Designing a nanobody against a Pseudomonas syringae antitoxin domain

The target was an antitoxin Xre/MbcA/ParS-like toxin-binding domain-containing protein from the Pseudomonas syringae group, and the sequence used may be just one domain of it. The site was a largely helical surface with a short loop, mixing nonpolar side chains with a few charged ones.

Target sequence: MVASERVDRVAIIASHALRVLETPERAGKWLITRNTALGGHTPLHLCDTAIGSAQVHQALEACVRT

The binder was a nanobody of 125 residues, numbered sequentially along the chain rather than by an antibody scheme.

Starting sequence: QVQLVESGGGVVQPGRSLRLSCAASGSIGGIVVMGWYRQAPGKQRELVASITRRGTVINYADSVKGRFTISRDNSKNTMYLQMNSLKPEDTAVYYCYAIKIGEYDEYPGGRPSYWGQGTQVTVSS

Co-folded model of the target and the binder:
């Protein structure tokens, strides 16, 4: 159950990243790259929790505004 | 590691339908998103549709909304793109893609994305 929930969160974040970053290569790379705005964690690591996933969604929306 | 093979392309008249298939094989665990891109001559590759592994999120380009439907059959590890009401503007090479995340995400392995070799769709009278 817990592993399934994480995979679902990752899938949703990956879909969001794909929309924002436009290519699968950019989306995938972003997911595994440490991000200062995310406290030095990778977006993928933050998907361990629902709260972390919400932070990742917010970071992606900030990319759109710039 | 992951092989994606497209099929179902062809030449059709405007207003007709085609169904594209993308069969995934190899180490397919960890695929979280699949979808379709297309590239017309002289244009950049553009996203057509995407679907999450459980089908919980589906996205379409505005130009295909209402005409194209993406779906998955997980028992066959196959994704489909049903293309109805085809227009000459839909003429392109259609590529299947997948985003894969490693089983041990703290040790990301391999490349995160995979592409098929493409299938040609031509809509002309």
């Amino acid at each position: 159950m817990v592993a399934s929930e994480r995979v679902d969160r990752v899938a949703i974040i990956a879909s969001h990243a794909l929309r924002v970053l436009e290519t699968p290569e950019r989306a995938g790379k972003w997911l595994i790259t440490r991000n200062t705005a995310l406290g030095g964690h990778t977006p993928l690591h933050l998907c361990d929790t629902a709260i972390g996933s919400a932070q990742v969604h917010q970071a992606l929306e900030a990319c759109v505004r710039t | 590691q992951v092989q994606l093979v497209e099929s179902g392309g062809g030449v059709v008249q405007p207003g007709r339908s085609l169904r594209l298939s993308c069969a995934a094989s190899g180490s397919i665990g960890g695929i979280v998103v699949m979808g379709w891109y297309r590239q017309a001559p002289g244009k950049q590759r553009e996203l057509v549709a995407s679907i999450t592994r459980r089908g919980t999120v589906i996205n379409y380009a505005d130009s295909v909304k209402g005409r194209f439907t993406i779906s998955r059959d997980n028992s066959k590890n196959t994704m489909y793109l049903q293309m109805n009401s085809l227009k000459p503007e839909d003429t392109a090479v259609y590529y299947c893609y997948a985003i894969k995340i490693g089983e041990y995400d703290e040790y990301p392995g391999g490349r995160p994305s995979y592409w098929g070799q493409g299938t040609q769709v031509t809509v002309s009278s």

At the outset, binder CDR1 lay against target V10, A11, A14 and S15, while CDR2 stretched from target V7 to R19, with binder R54 forming a salt bridge to target D8. CDR3 and the framework residues Y37 and W115 gathered around target P24. Each candidate carried one or two swaps in the binder and was compared with the running best, initially the starting design. All structures and effects described here were predicted by computation, and none was measured.

1. When D105Q and S113Y were put into CDR3, predicted affinity for the target held about level. Binder D105 had only grazed target L44, and the glutamine found no lasting partner. The tyrosine kept the serine's contact with target P24 and added E25, while binder P112 reached target I32. The extra contacts brought no clear net gain, and the starting design remained the running best.

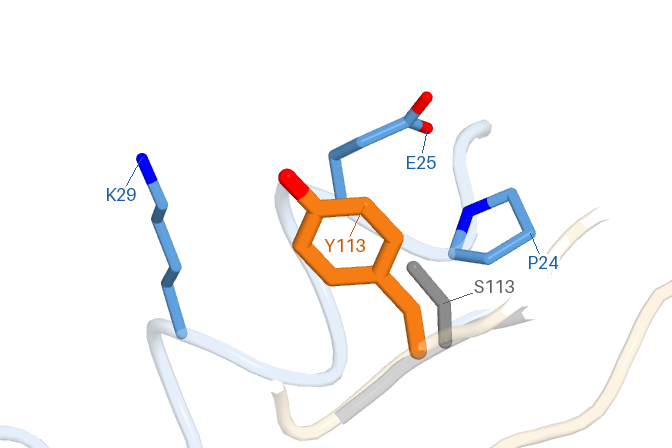
S113Y beside target P24, E25 and K29, with the old side chain gray, the new one orange and target residues blue, as in all the close-ups. Here and below, any dashes link polar atoms that lie close in one sampled model; the description keeps to bonds found in a majority of the models.

2. With T52F introduced into CDR2, the predicted affinity of the binder fell sharply. The threonine had rested against target A11, whereas the phenylalanine variant could not be placed reliably on the target. An alanine lets a partner approach its helix closely, so there was probably too little room for an aromatic ring. The swap was discarded.

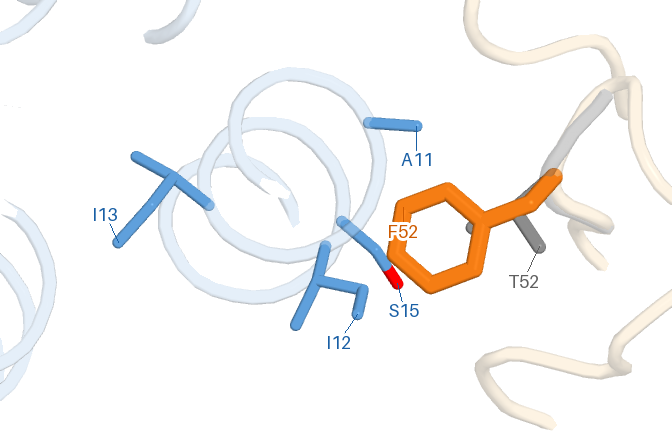
T52F, overlaid on the earlier design's pose, with target A11, I12, I13 and S15.

3. The variant carrying I99V and D105E, both in CDR3, was predicted to bind far less tightly than the running best. Binder I99 had lain against target P24, and D105 had skimmed target L44. Valine offers less nonpolar surface and glutamate extends the acid's reach, but with no dependable model of the complex, neither could be singled out. Both were dropped.

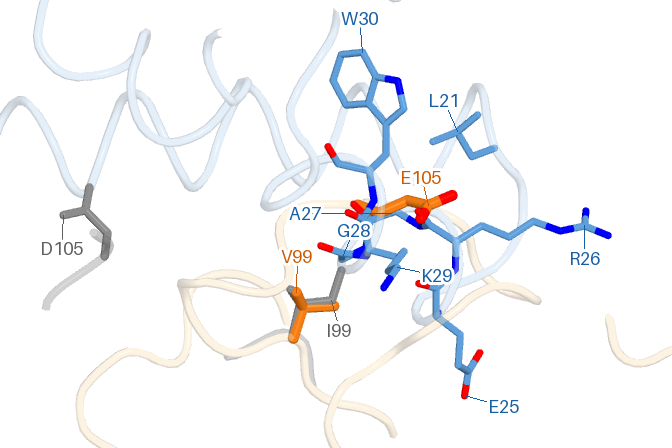
D105E and I99V, overlaid on the earlier design's pose, with target L21 and the stretch from E25 to W30.

4. The binder was altered by T56N in CDR2 and Y97R in CDR3. Its modelled grip on the target was thereby greatly loosened, and its placement became uncertain. Binder T56 had hardly met target I12, but Y97 had covered both L18 and P24 of the target. Replacing a ring with a charged chain on that nonpolar patch was the likelier cause, although it was not tested alone. Neither swap was kept.

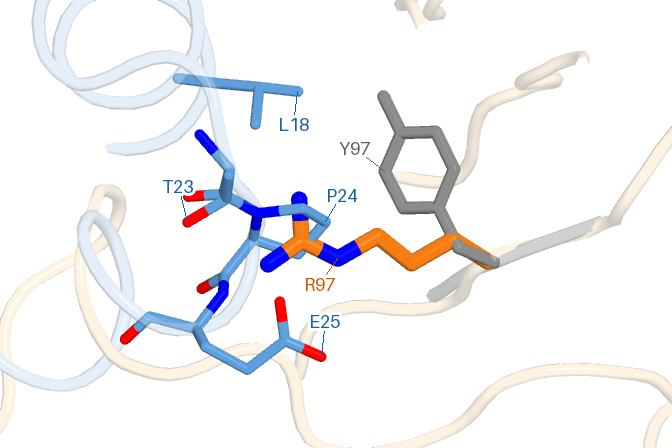
Y97R, overlaid on the earlier design's pose, with target L18, T23, P24 and E25.

5. The pairing of V32I in CDR1 with D105E in CDR3 seemed to hurt predicted binding. Binder V32 had nestled against target V10 and A11, and the variant yielded no trustworthy arrangement. The added carbon may have crowded the helix, but D105E had also appeared in the third candidate and could have been responsible. The starting design stayed in place.

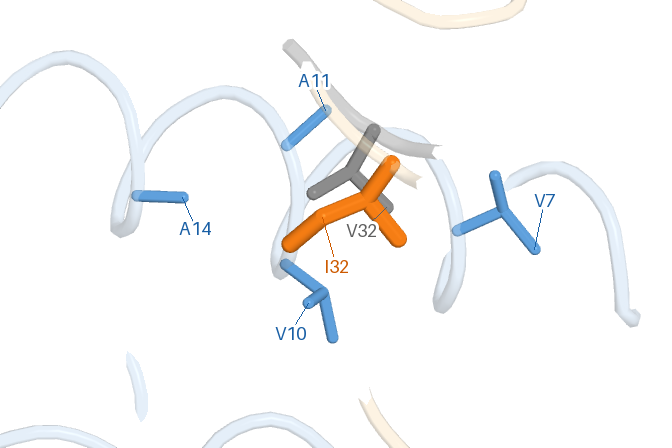
V32I with target V7, V10, A11 and A14.

6. When N59K in CDR2 and P112T in CDR3 were put into the binder, predicted affinity rose. Binder N59 had formed a hydrogen bond to target S15 and leaned on R19. The lysine gave up that bond and brought its positive charge near the arginine, so its contacts did not explain the gain. The threonine kept the proline's contact with target G28 and added I32, while binder I99 now met target L18. Better nonpolar packing may have outweighed the repulsion. The pair became the running best.

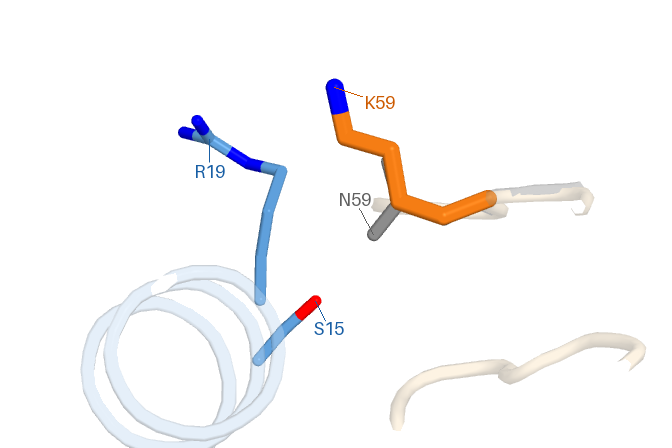
N59K with target S15 and R19.

7. With S113A introduced into CDR3, the computed affinity rose. The serine had by now been touching target P24 and E25, and the alanine touched the same two residues. Removing a hydroxyl that made no hydrogen bond to the target may have lowered the cost of shedding water there. Size alone was an unlikely explanation, since tyrosine had been tolerated in the first candidate. S113A was carried forward.

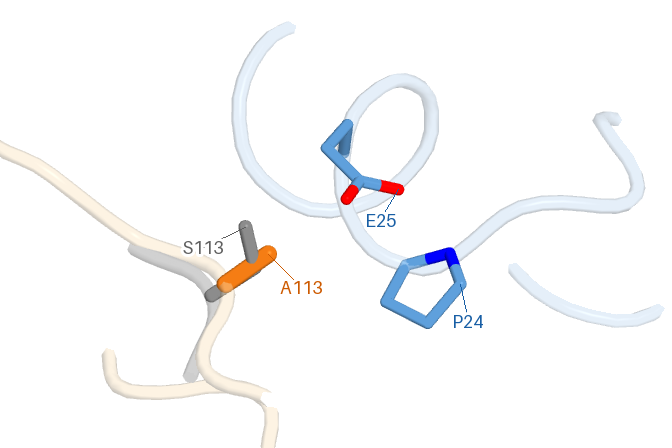
S113A with target P24 and E25.

8. The variant with I99L and Y107N in CDR3 was predicted to bind less tightly than the running best. Binder I99 had sat firmly on target L18 and P24, but leucine merely brushed A14, P24 and G28. The asparagine also lost the tyrosine's faint contact with target I32. Leucine matches isoleucine in size but branches farther from the backbone, so shape may have mattered. The pair was set aside.

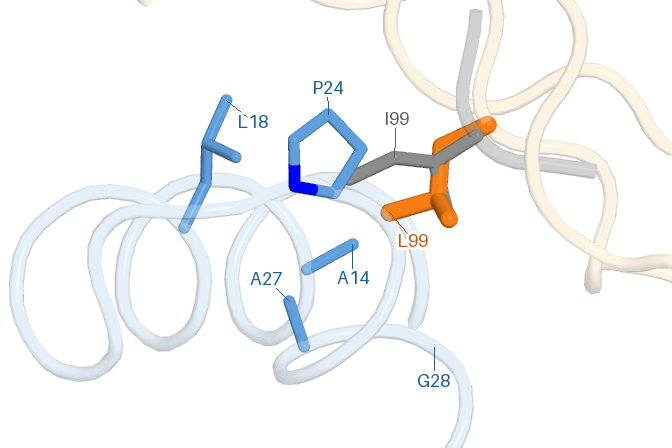
I99L with target A14, L18, P24, A27 and G28.

9. The binder was altered by V57P in CDR2 and Y104D in CDR3. Its predicted hold on the target was thereby loosened. Binder V57 had lightly touched target I12, S15 and R19, whereas proline made no stable contact, and position 104 made none in either form. Binder I58 gained target S15, but V33 lost it and I99 lost target L18. Proline's constrained backbone may have shifted the fit. Neither swap was retained.

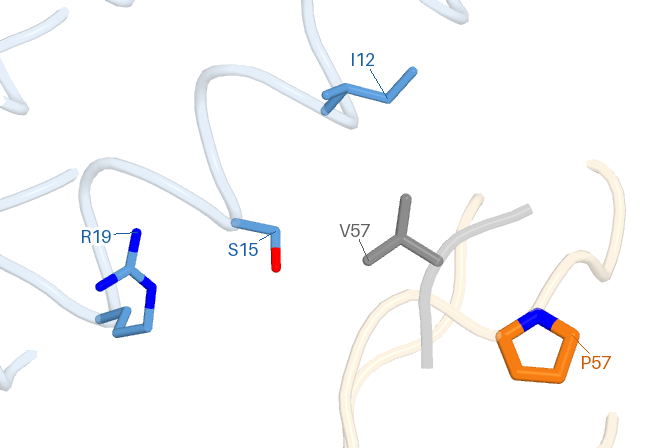
V57P with target I12, S15 and R19.

10. The combination of Y107Q and A113T in CDR3 seemed to hurt predicted binding badly, leaving no convincing complex. Binder Y107 had been at the fringe of target I32, and A113 had lain on target P24 and E25. Threonine restored a hydroxyl and added a branch near the backbone, but this was also the second unfavorable pair to remove Y107, which may have supported the loop. Both swaps were rejected.

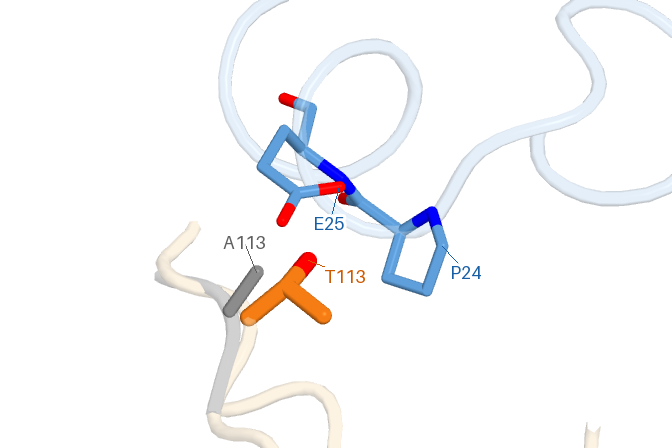
A113T, overlaid on the earlier design's pose, with target P24 and E25.

11. When K59T in CDR2 and I99V in CDR3 were put into the binder, predicted affinity fell. The threonine still touched target R19 and removed the meeting of like charges. The valine, one carbon smaller than isoleucine, kept target P24 but no longer reached L18. Any electrostatic relief was apparently too small to offset the lost packing, and the running best was unchanged.

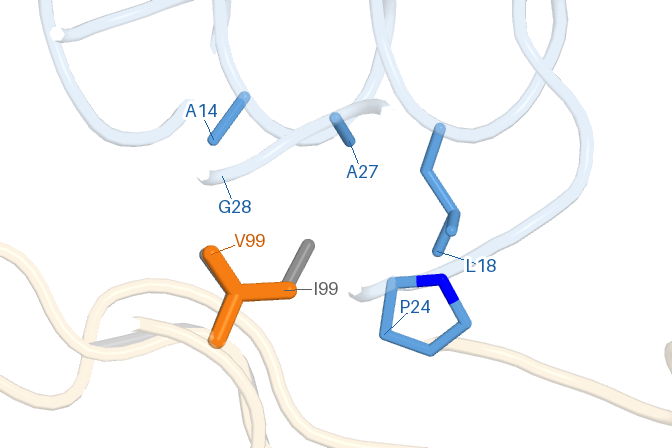
I99V with target A14, L18, P24, A27 and G28.

12. With I99F and G110A introduced into CDR3, the modelled affinity dropped steeply. The ring spread over target A14, L18, A27, G28 and L31 but left P24, while position 110 stayed in marginal contact with target I32. Elsewhere, binder V33 lost target S15 and binder I101 lost target L31. The ring may have won its contacts by displacing its neighbors, although losing a flexible glycine could also have strained the loop. The pair was discarded.

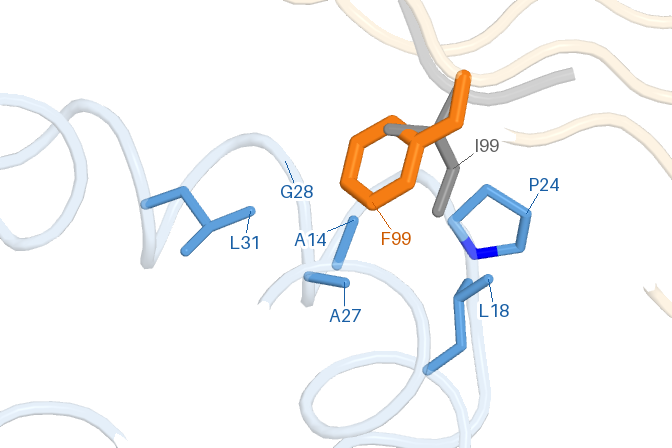
I99F with target A14, L18, P24, A27, G28 and L31.

13. The variant carrying V33L in CDR1 and R53V in CDR2 was predicted to bind more tightly than the running best. Leucine kept the valine's contacts with target A14 and S15 and extended to L18, which binder I99 ceased to touch. Binder R53 had lain on target V7, whereas its replacement only skimmed V7 and A11. Binder V32 gained target V10, and binder I101 gained target I32. Leucine's longer nonpolar reach was a plausible cause, though the swaps were not separated. Both entered the running best.

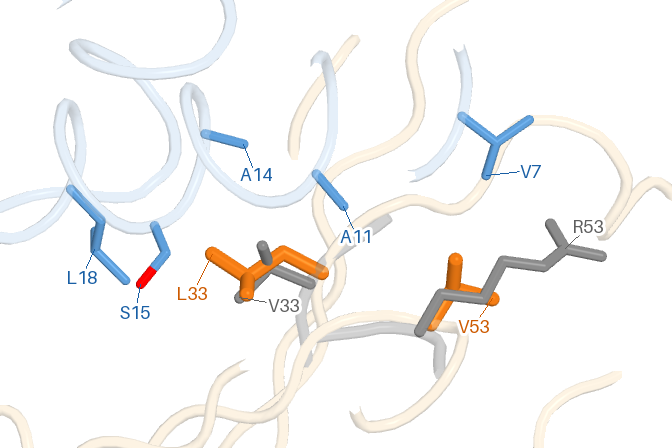
V33L and R53V with target V7, A11, A14, S15 and L18.

14. The binder was altered by S50M in CDR2 and I99P in CDR3. Its computed grip was thereby much weakened, and no reliable binding arrangement emerged. Binder S50 had just reached target S15, and I99 had rested on target P24. Methionine may have been too bulky, or proline, which lacks a backbone hydrogen bond donor, may have disturbed the base of CDR3. Neither was carried forward.

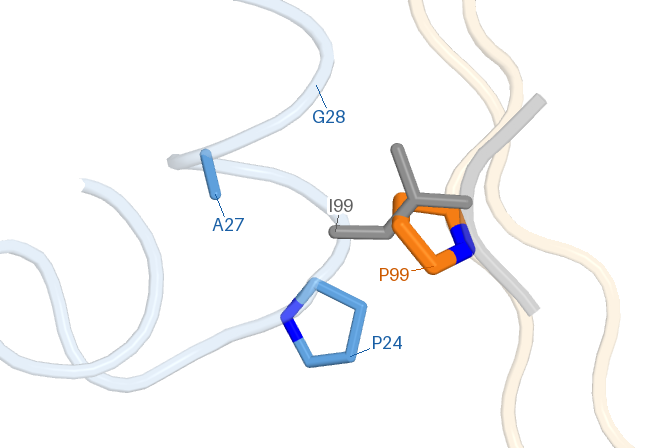
I99P, overlaid on the earlier design's pose, with target P24, A27 and G28.

15. The pairing of L33F in CDR1 with G102N in CDR3 seemed to hurt predicted affinity. Phenylalanine met the same target A14, S15 and L18 as leucine, and position 102 still only grazed target L44. Binder T112 picked up target I32, but binder I101 lost it, and K59 no longer packed against target R19. The larger ring thus found no new partner and may have nudged the interface out of register. The running best stood.

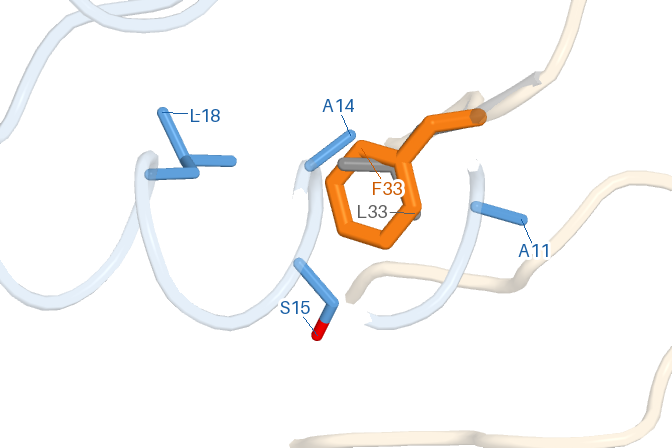
L33F with target A11, A14, S15 and L18.

16. When V32R was put into CDR1, predicted affinity fell sharply. The valine had fitted against target V10 and A11, and the arginine variant had no well-defined position on the target. A long, charged side chain probably suited this close, nonpolar contact poorly, despite the acidic D8 on the same target helix. The valine was kept.

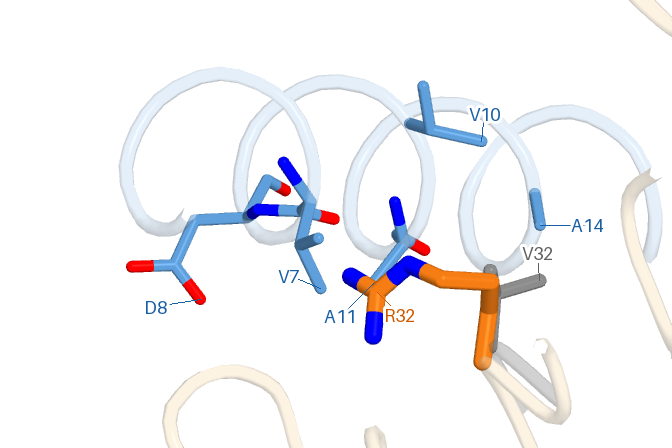
V32R, overlaid on the earlier design's pose, with target V7, D8, V10, A11 and A14.

17. With S50R introduced into CDR2, the expected affinity fell a long way. Where serine had scarcely touched target S15, arginine hydrogen bonded to it and pressed against both S15 and L18. Binder I58 gained target S15, I99 regained target L18, and T112 formed a hydrogen bond to the backbone of target K29. However, binder L33 and L47 both lost target L18, and binder V57 lost target I12. A bulky, charged group had apparently displaced good nonpolar packing, at a cost the new bonds did not repay. The swap was dropped.

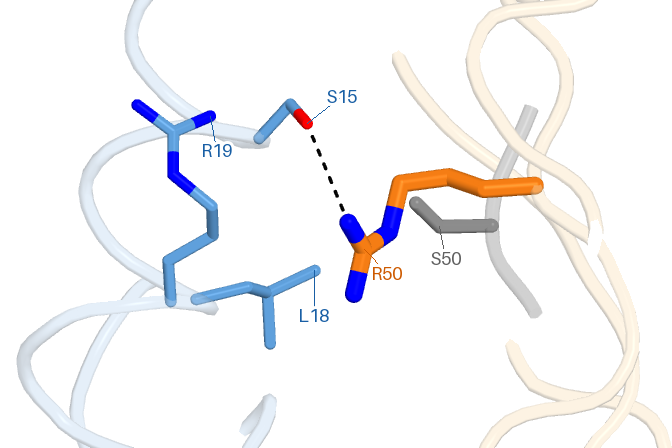
S50R with target S15, L18 and R19.

18. The variant with V57M in CDR2 and D105M in CDR3 was predicted to bind more tightly than the running best. Binder M57 lay on target I12, as the valine had. Binder D105 had been on the margins of target I32 and L44, but M105 settled on a different patch, formed by target R6, V7 and V10. Binder R54 also gained target V7, and T56 gained target D8. A flexible, nonpolar chain plausibly suited those target valines better than aspartate, glutamate or glutamine, although V57M may have shared the credit. Both swaps were kept.

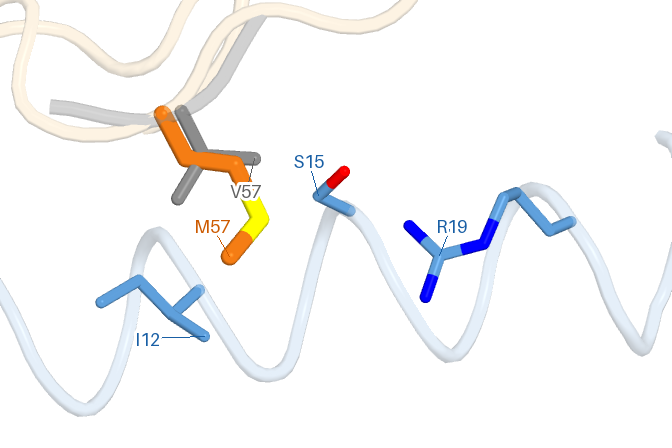
V57M with target I12, S15 and R19.

That candidate was the best overall. It combined V33L, R53V, V57M, N59K, D105M, P112T and S113A, had a confidently modelled interface, and was predicted to bind far better than the starting design.

Final sequence: QVQLVESGGGVVQPGRSLRLSCAASGSIGGIVLMGWYRQAPGKQRELVASITVRGTMIKYADSVKGRFTISRDNSKNTMYLQMNSLKPEDTAVYYCYAIKIGEYMEYPGGRTAYWGQGTQVTVSS

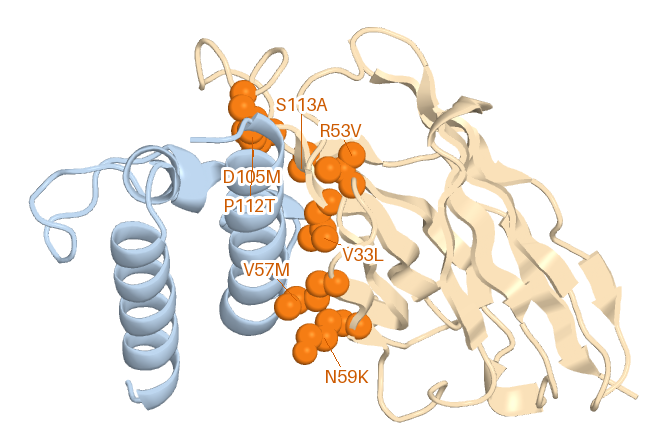
The whole final complex, with the target pale blue, the binder pale orange and the side chains that differ from the start shown as orange spheres.

For this target, the predictions favored closely fitted nonpolar side chains. Along the target helix, they favored a compact valine at binder position 32 for V10 and A11, a small threonine at 52 for A11, and leucine at 33 for A14, S15 and L18. Methionines at 57 and 105, introduced together, covered target I12 and the patch around V7. Around target L18 and P24, the preferred binder residues were an aromatic Y97, a branched I99 and a nonpolar A113, with T112 on target G28 and I101 and P108 reaching target I32 and L44. The polar anchors were binder R54 to target D8, Y37 to the backbone of target E22, and W115 to target E25, though none was tested by a swap.

The clearest things to avoid were arginine at binder position 32 or 50 and phenylalanine at 52, each predicted to be very harmful alone. Paired swaps also argued, less directly, against replacing Y97, I99 or Y107, and against phenylalanine at 33, proline at 57 and glutamate at 105. Throughout, the predictions favored side chains that extended the packing while leaving their neighbors well seated, and extra contacts alone were a poor guide.